Designing a nanobody against a tail fiber assembly protein

The target was a tail fiber assembly protein from Lactobacillaceae, or possibly one domain of it.

Target sequence: MNYDNSVLENVYVYEPLNPWGYNVLILNEGEEVPSGCTTIVPPDIDRPKFNSDTQKWESAPASPVAPSEMQQIVIQQAKTIAQMQQMLMQQSKDIAELKGANA

Starting nanobody: QVQLVESGGGLVQAGGSLRLSCTASGRISSIYDVAWFRQAPGKERDRVSAIRWSDGRTWYHDSVKGRFTISRDNAKNTVYLQMNSLKPEDTAVYYCAAVARSPSSSSYWRLYWGQGTQVTVSS

Structure prediction before any mutation:
Amino acid sequence: MNYDNSVLENVYVYEPLNPWGYNVLILNEGEEVPSGCTTIVPPDIDRPKFNSDTQKWESAPASPVAPSEMQQIVIQQAKTIAQMQQMLMQQSKDIAELKGANA
Amino acid sequence: QVQLVESGGGLVQAGGSLRLSCTASGRISSIYDVAWFRQAPGKERDRVSAIRWSDGRTWYHDSVKGRFTISRDNAKNTVYLQMNSLKPEDTAVYYCAAVARSPSSSSYWRLYWGQGTQVTVSS
């Protein structure tokens, strides 16, 4: 058997996100930790939010919907579509009222 | 997303051995690394060892080098942590974690955690 001396030279650091969550950054050993990031490992808790004053991960308050990252994107897209539909309906109503006034 | 199931923890006397297992399922193609972390009461959760999913390169914390060996069985999507010459200081809950690409279109990496397995080393 060949003896494998290959060694990983990466470390994990954690970039807090808003309103909660984090991205994992994969750095080479010896690289400086970027500003705003922590080496403190996030525990497996709901809605992890890093508190820089205490240097701890805490659970953020729950929202009425506790959406995944993908669900949050879908929800925002649906809101944008609904807003555009409401604007189009109002424009159609305004146009109809103007035409009726000329009748 | 990635699901992880750990096993193999228990009570062992100092100088003894245990082998932990971590079986991955779900979007295993998104996995970059699998790592073992541990957390003793009142302490931070720290990385113990890691293995690169693609090429099998490994990392070990200095406190476990020479005593612990991480390995992978590709056919079973399972990562092992062989723990030899155990010390009372190794007592902790051991967590398997996967560093994997987020399912969104962003370039985010995310941690997926197992439930943890208790390892207790008596003197």
């Amino acid at each position: 058997m060949n003896y494998d001396n290959s060694v990983l030279e990466n470390v994990y650091v954690y970039e807090p996100l808003n309103p909660w969550g984090y991205n994992v950054l994969i750095l080479n050993e010896g690289e400086e930790v970027p500003s705003g990031c922590t080496t403190i490992v996030p525990p497996d808790i709901d809605r992890p939010k890093f508190n820089s004053d205490t240097q701890k991960w805490e659970s953020a308050p729950a929202s009425p919907v506790a959406p995944s990252e993908m669900q949050q994107i879908v929800i925002q897209q649906a809101k944008t579509i609904a807003q555009m539909q409401q604007m189009l309906m109002q424009q159609s109503k305004d146009i109809a009222e103007l035409k009726g006034a000329n009748a | 997303q990635v699901q992880l199931v750990e096993s193999g923890g228990g009570l062992v006397q100092a100088g003894g051995s245990l082998r932990l297992s971590c079986t991955a399922s779900g979007r295993i193609s998104s996995i970059y690394d699998v790592a073992w972390f541990r957390q003793a009461p009142g302490k931070e959760r720290d990385r113990v060892s890691a293995i690169r999913w693609s090429d099998g390169r490994t990392w070990y914390h200095d406190s476990v080098k020479g005593r612990f060996t991480i390995s992978r069985d590709n056919a079973k999507n399972t990562v092992y942590l062989q723990m030899n010459s155990l010390k009372p200081e190794d007592t902790a809950v051991y967590y398997c974690a996967a560093v994997a690409r987020s399912p969104s279109s962003s370039s985010y990496w995310r941690l997926y955690w197992g439930q943890g397995t208790q390892v207790t080393v008596s003197s």

The site lay mainly on the target's strands and loops between Ser6 and Asp44. The nanobody's CDR2 met the loop around target Leu8, its CDR1 and framework gathered near target Tyr12, and its CDR3 ran along target Tyr22 to Ile26. Nanobody numbering is sequential rather than Kabat or IMGT. All structures and outcomes here were computed, and none came from an assay. Each mutant was built from, and compared with, the best design so far, called the working design.

The first mutant, R52L, replaced a CDR2 arginine that packed on target Leu8. It was predicted to weaken binding greatly, and no reliable pose emerged. Leucine against leucine sounds reasonable, but arginine's reach or charge probably mattered here.

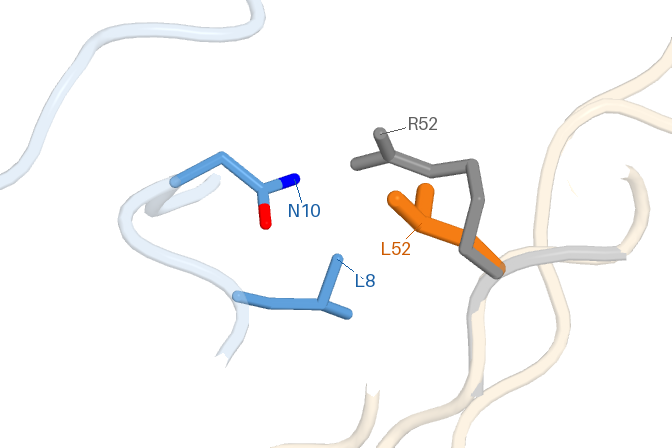
R52L overlaid on the earlier pose near target Leu8 and Asn10, with the old side chain gray, the new one orange and target residues blue. Here and below, any dashes link polar atoms that lie close in one sampled model; some don't hold up in repeat predictions, and the text doesn't count them.

I51Y/W59Q changed CDR2 at Ile51, which had no steady target contact, and Trp59, which lay against target Leu8. The pair was predicted to diminish binding. Tyr51 made no lasting contact, Gln59 still met Leu8, and nanobody Arg57 gained a hydrogen bond to the target's Val7 backbone. However, CDR3 lost contacts with target Tyr14, Leu17 and Asn23. Neither substitution could be blamed individually.

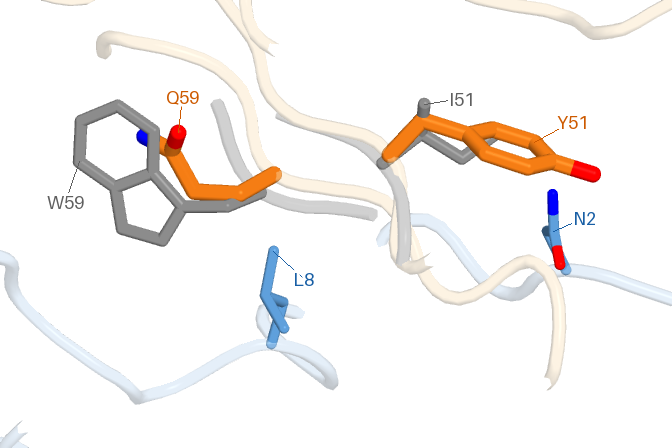
I51Y/W59Q with target Asn2 and Leu8.

R110K exchanged a CDR3 arginine that only grazed target Val24. This was predicted to be deleterious. Lysine kept the positive charge and brushed target Val24 and Glu69, so the contacts offered little explanation.

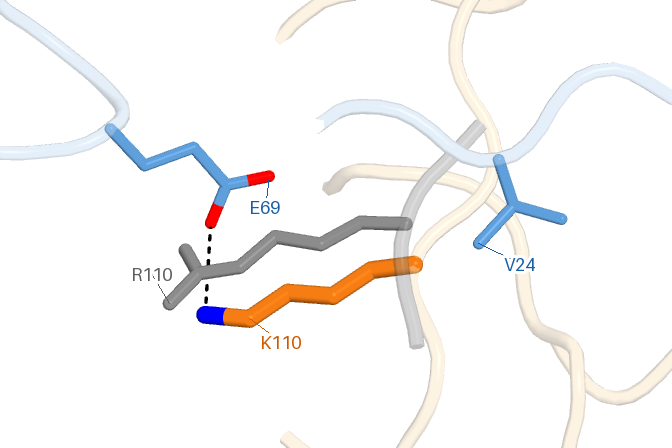
R110K with target Val24 and Glu69.

T58W altered a CDR2 residue whose backbone hydrogen-bonded to that of target Leu8. Binding was predicted to weaken, and the mutant could not be placed with confidence. Backbone pairing needs a close approach, which a bulky indole may have hindered.

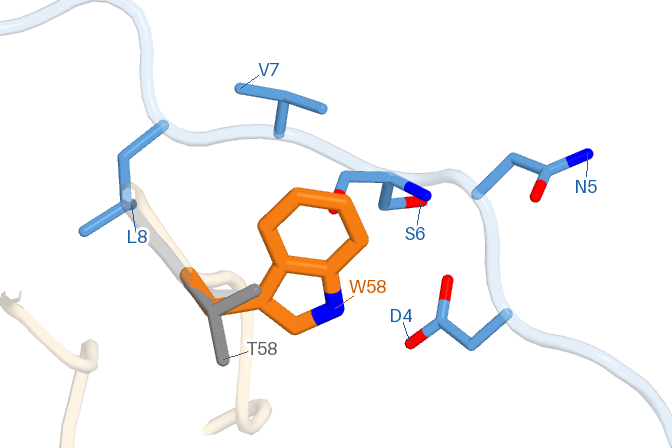
T58W overlaid on the earlier pose, beside target Asp4 to Leu8.

In CDR3, L111I replaced a leucine nestled against target Tyr14, Tyr22 and Pro42. It was predicted to diminish binding sharply, leaving no dependable pose. Isoleucine is just as hydrophobic but branches nearer the backbone, so this pocket appeared to select for shape.

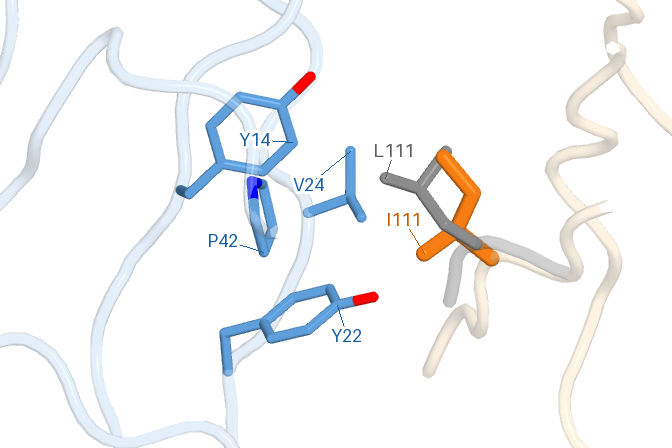
L111I overlaid on the earlier pose, with target Tyr14, Tyr22, Val24 and Pro42.

S105D put a negative charge at a CDR3 position with no steady target contact. It was predicted to boost binding and joined the working design. Asp105 made no steady contact either, but nanobody Arg47 gained a hydrogen bond to target Asn10, and the backbones of nanobody Thr58 and target Ser6 paired. The effect was perhaps indirect, through the loop's conformation.

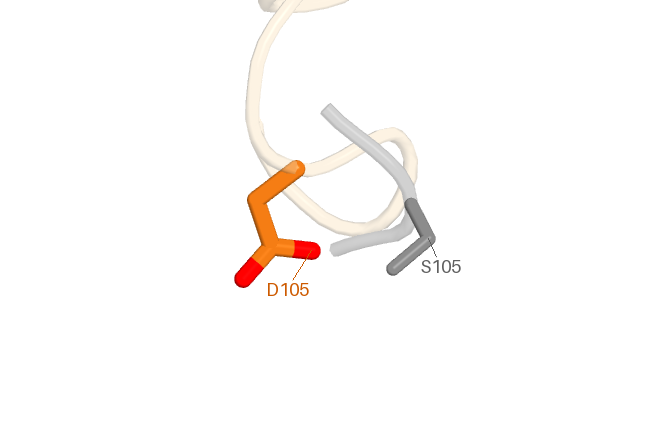
S105D, with the old binder overlaid on the new pose and no target residue near enough to draw.

D33S shortened a CDR1 aspartate that both packed on and hydrogen-bonded to target Tyr12. The substitution was predicted to be strongly deleterious, and the pose became uncertain. A carboxylate is a good acceptor for a tyrosine hydroxyl, and serine probably lacked the reach and charge to replace it.

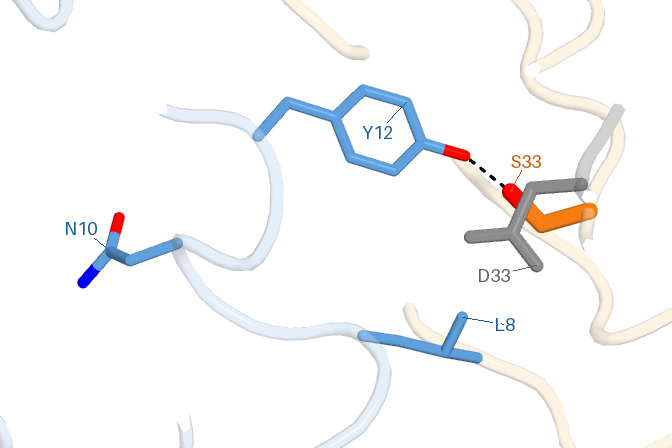
D33S with target Leu8, Asn10 and Tyr12.

V99T swapped a methyl for a hydroxyl in a CDR3 valine resting on target Tyr12 and Val24. Binding was predicted to weaken greatly, with no trustworthy pose. Since the two side chains are nearly the same shape, the likely cost was burying a polar group.

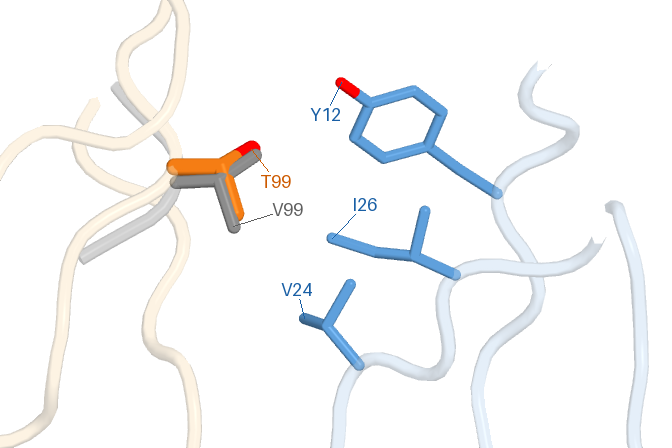
V99T with target Tyr12, Val24 and Ile26.

R57E reversed the charge of a CDR2 arginine lying along target Ser6 and Leu8. This was predicted to diminish binding severely, and no convincing complex formed in the model. With target Asp4 and Glu9 nearby, this segment may have preferred a long, positive side chain.

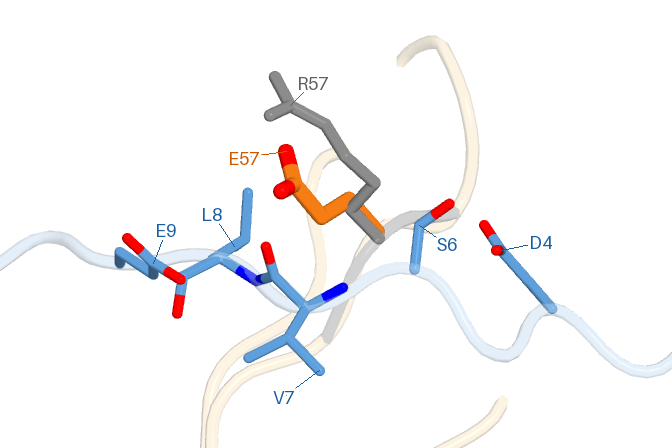
R57E overlaid on the earlier pose, with target Asp4, Ser6, Leu8 and Glu9.

T58N/L111I revisited nanobody Thr58, now backbone-paired with target Ser6 and Leu8, and Leu111, which filled its pocket and made a backbone hydrogen bond to target Tyr22. The combination was predicted to be highly deleterious and gave no reliable pose. L111I had done as much alone, so little could be learned about Asn58.

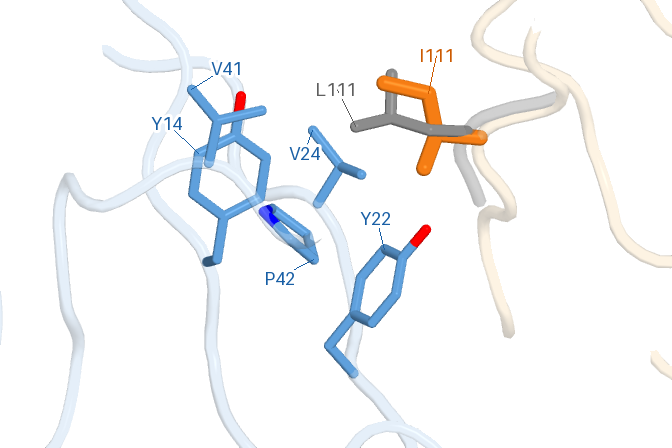
L111I from this pair, overlaid on the earlier pose near target Tyr14, Tyr22 and Pro42.

W109L/Y112R changed two CDR3 residues. Trp109 packed on target Val24 and used its backbone to hydrogen-bond to Asn23 and Val24, while Tyr112 had no steady contact. The pair was predicted to strengthen binding and was carried forward. Leu109 kept those interactions and also touched target Ile26, nanobody Leu111 now reached Val24, and Arg112 made no lasting contact. A smaller hydrophobic residue may have let the loop settle closer, though the credit could not be divided.

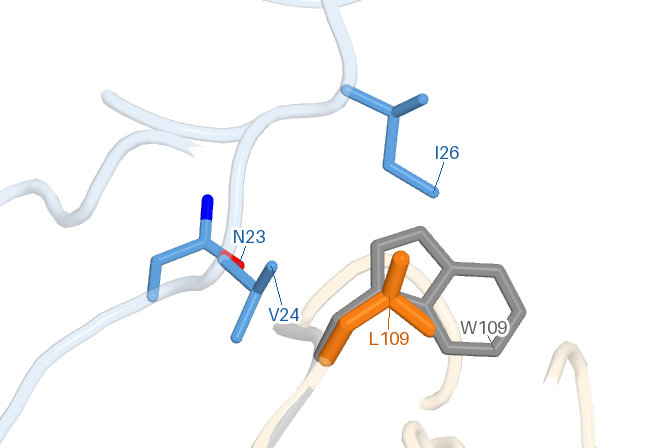
W109L with target Asn23, Val24 and Ile26, the old binder overlaid on the new pose.

L109N/L111N made both CDR3 leucines polar, the first lying on target Val24 and Ile26, the second on Tyr14, Tyr22, Val24 and Pro42. Binding was predicted to weaken drastically, and the pose was left undefined. Asparagine approaches leucine in size, but its amide presumably suited this oily surface poorly at one or both positions.

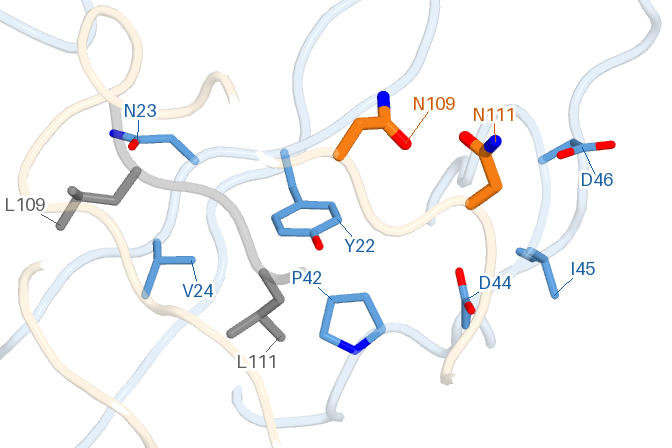
L109N/L111N overlaid on the earlier pose, with target Tyr22, Asn23, Val24 and Pro42.

S102L enlarged a CDR3 serine that had no steady contact with the target. It was predicted to be beneficial and entered the working design. Leu102 formed no steady contact either, leaving the gain unexplained.

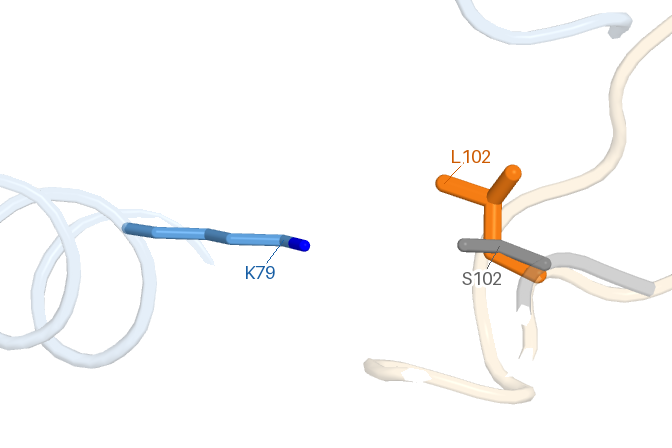
S102L with target Lys79.

R57Y put an aromatic ring in place of the arginine on target Ser6 and Leu8. It was predicted to diminish binding greatly. Tyr57 only skimmed target Asn5 and Ser6, while nanobody Arg52 and Thr58 lost their hold on Leu8 and Arg47 lost a hydrogen bond to Asn10. Together with R57E, this suggested that arginine's length and charge helped seat the whole CDR2 edge.

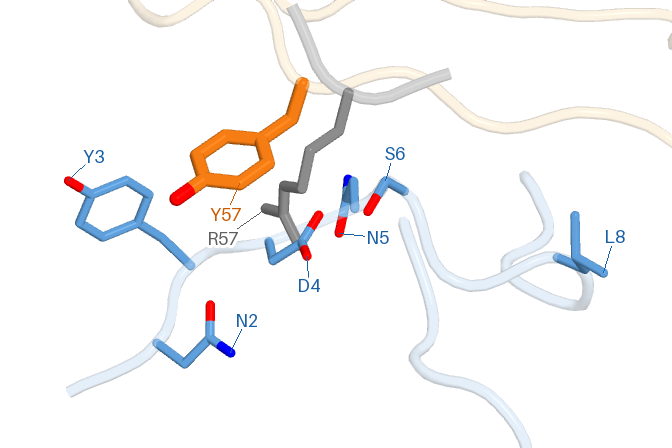
R57Y with target Asp4, Asn5, Ser6 and Leu8.

D105G/L111T replaced nanobody Asp105, which by now hydrogen-bonded to Gln83 in a target helix, and Leu111, set against target Tyr14, Tyr22 and Val24. The mutant was predicted to be strongly deleterious and had no dependable pose. Threonine is small, polar and branched like isoleucine, so it probably fitted the pocket badly, but losing the aspartate may also have contributed.

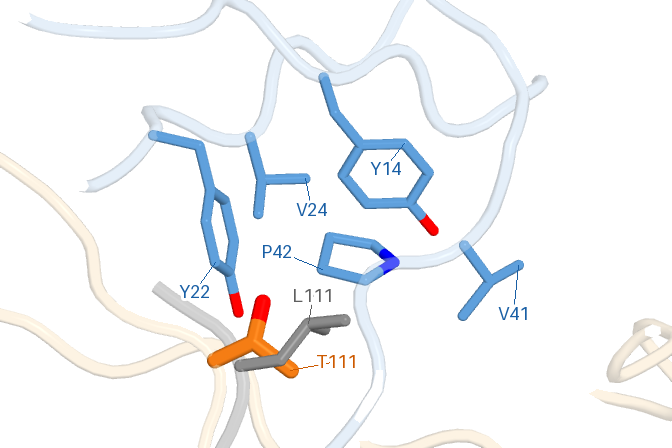
L111T from this pair, overlaid on the earlier pose near target Tyr14, Tyr22 and Val24.

L109P altered the leucine that packed on target Val24 and made backbone hydrogen bonds to Asn23 and Val24. Binding was predicted to weaken greatly. Pro109 kept the backbone bond to Val24 but lost the packing and the Asn23 bond. The pose shifted, and nanobody Arg47 and Trp59 lost hydrogen bonds to target Asn10, while Tyr108 left target Leu17. Proline's rigid ring and missing amide hydrogen likely disrupted the strand-like pairing.

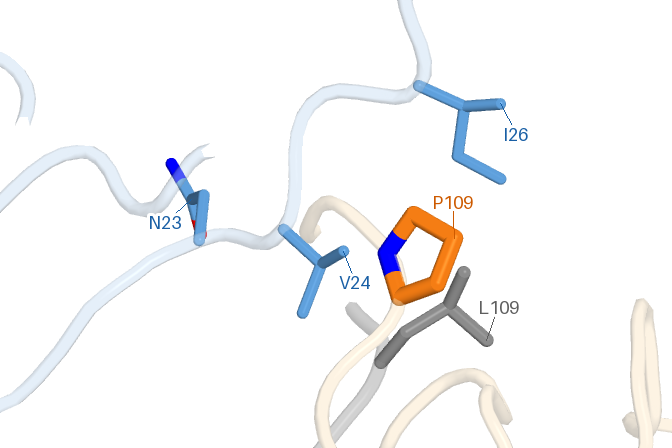
L109P with target Asn23, Val24 and Ile26.

Y32F removed the hydroxyl from a CDR1 tyrosine resting on target Ile26. It was predicted to be neutral and was not adopted. Phe32 packed on the same residue, suggesting that the ring supplied the contact.

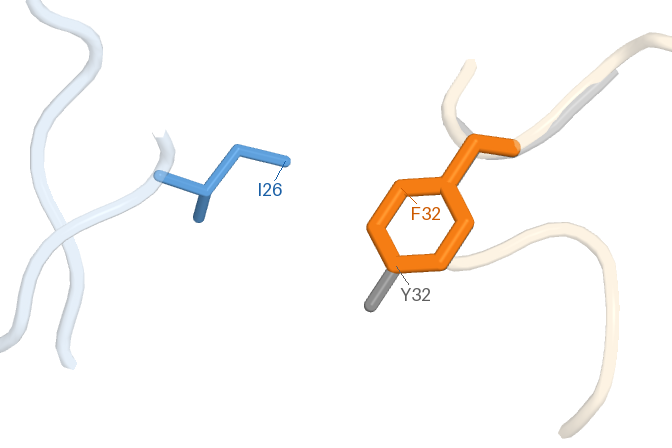
Y32F with target Ile26.

L109P/R112Y paired proline at the position bonded to target Asn23 and Val24 with a return to tyrosine at 112, where arginine had no steady contact. This was predicted to diminish binding steeply. Pro109 again kept only its Val24 backbone bond, and Tyr112 made no lasting contact. Nanobody Asp33 gained a hydrogen bond to target Asn10, but Trp59 lost one there, Tyr108 left target Leu17, and Arg110 no longer packed on target Tyr22. The proline was probably sufficient cause, given its effect alone.

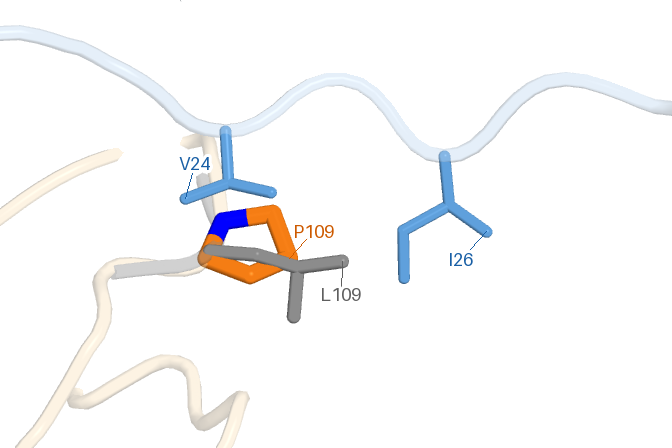
L109P from this pair with target Val24 and Ile26, the old binder overlaid on the new pose.

The best design overall carried S102L/S105D/W109L/Y112R, all in CDR3. It was predicted to strengthen binding greatly relative to the start, with a confidently modelled interface.

Final nanobody: QVQLVESGGGLVQAGGSLRLSCTASGRISSIYDVAWFRQAPGKERDRVSAIRWSDGRTWYHDSVKGRFTISRDNAKNTVYLQMNSLKPEDTAVYYCAAVARLPSDSSYLRLRWGQGTQVTVSS

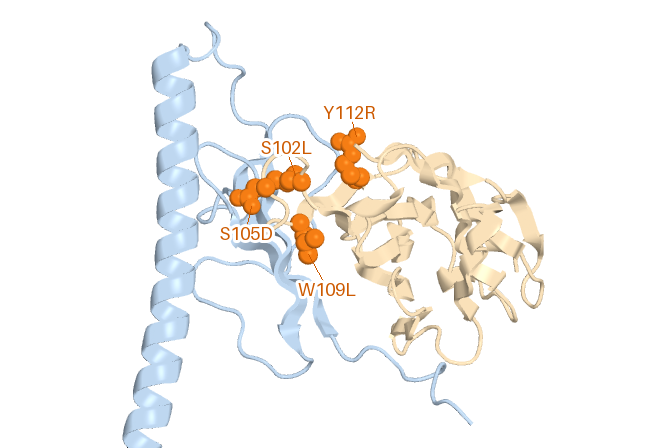
The final complex, with the target pale blue, the nanobody pale orange and the changed side chains as orange spheres.

The predictions favored a binder that held three neighboring parts of this target. At target Ser6 and Leu8, they favored arginines at nanobody positions 52 and 57, with threonine at 58 pairing through its backbone. At target Tyr12, they favored a hydrogen-bonding aspartate at 33 and a nonpolar valine at 99, accompanied by the untested framework residues Phe37 and Arg47. Along target Tyr22 to Val24, they favored leucine specifically at 111, arginine over lysine at 110, and a hydrophobic residue with a free backbone amide at 109. Either tyrosine or phenylalanine served at 32, against target Ile26.

Gains came from CDR3 changes that left these contacts intact, including Asp105 and Leu102 outside the core. The predictions argued against polar groups on the hydrophobic patch, branching near the backbone at 111, proline at 109, tryptophan at 58, and giving up Asp33 or either CDR2 arginine.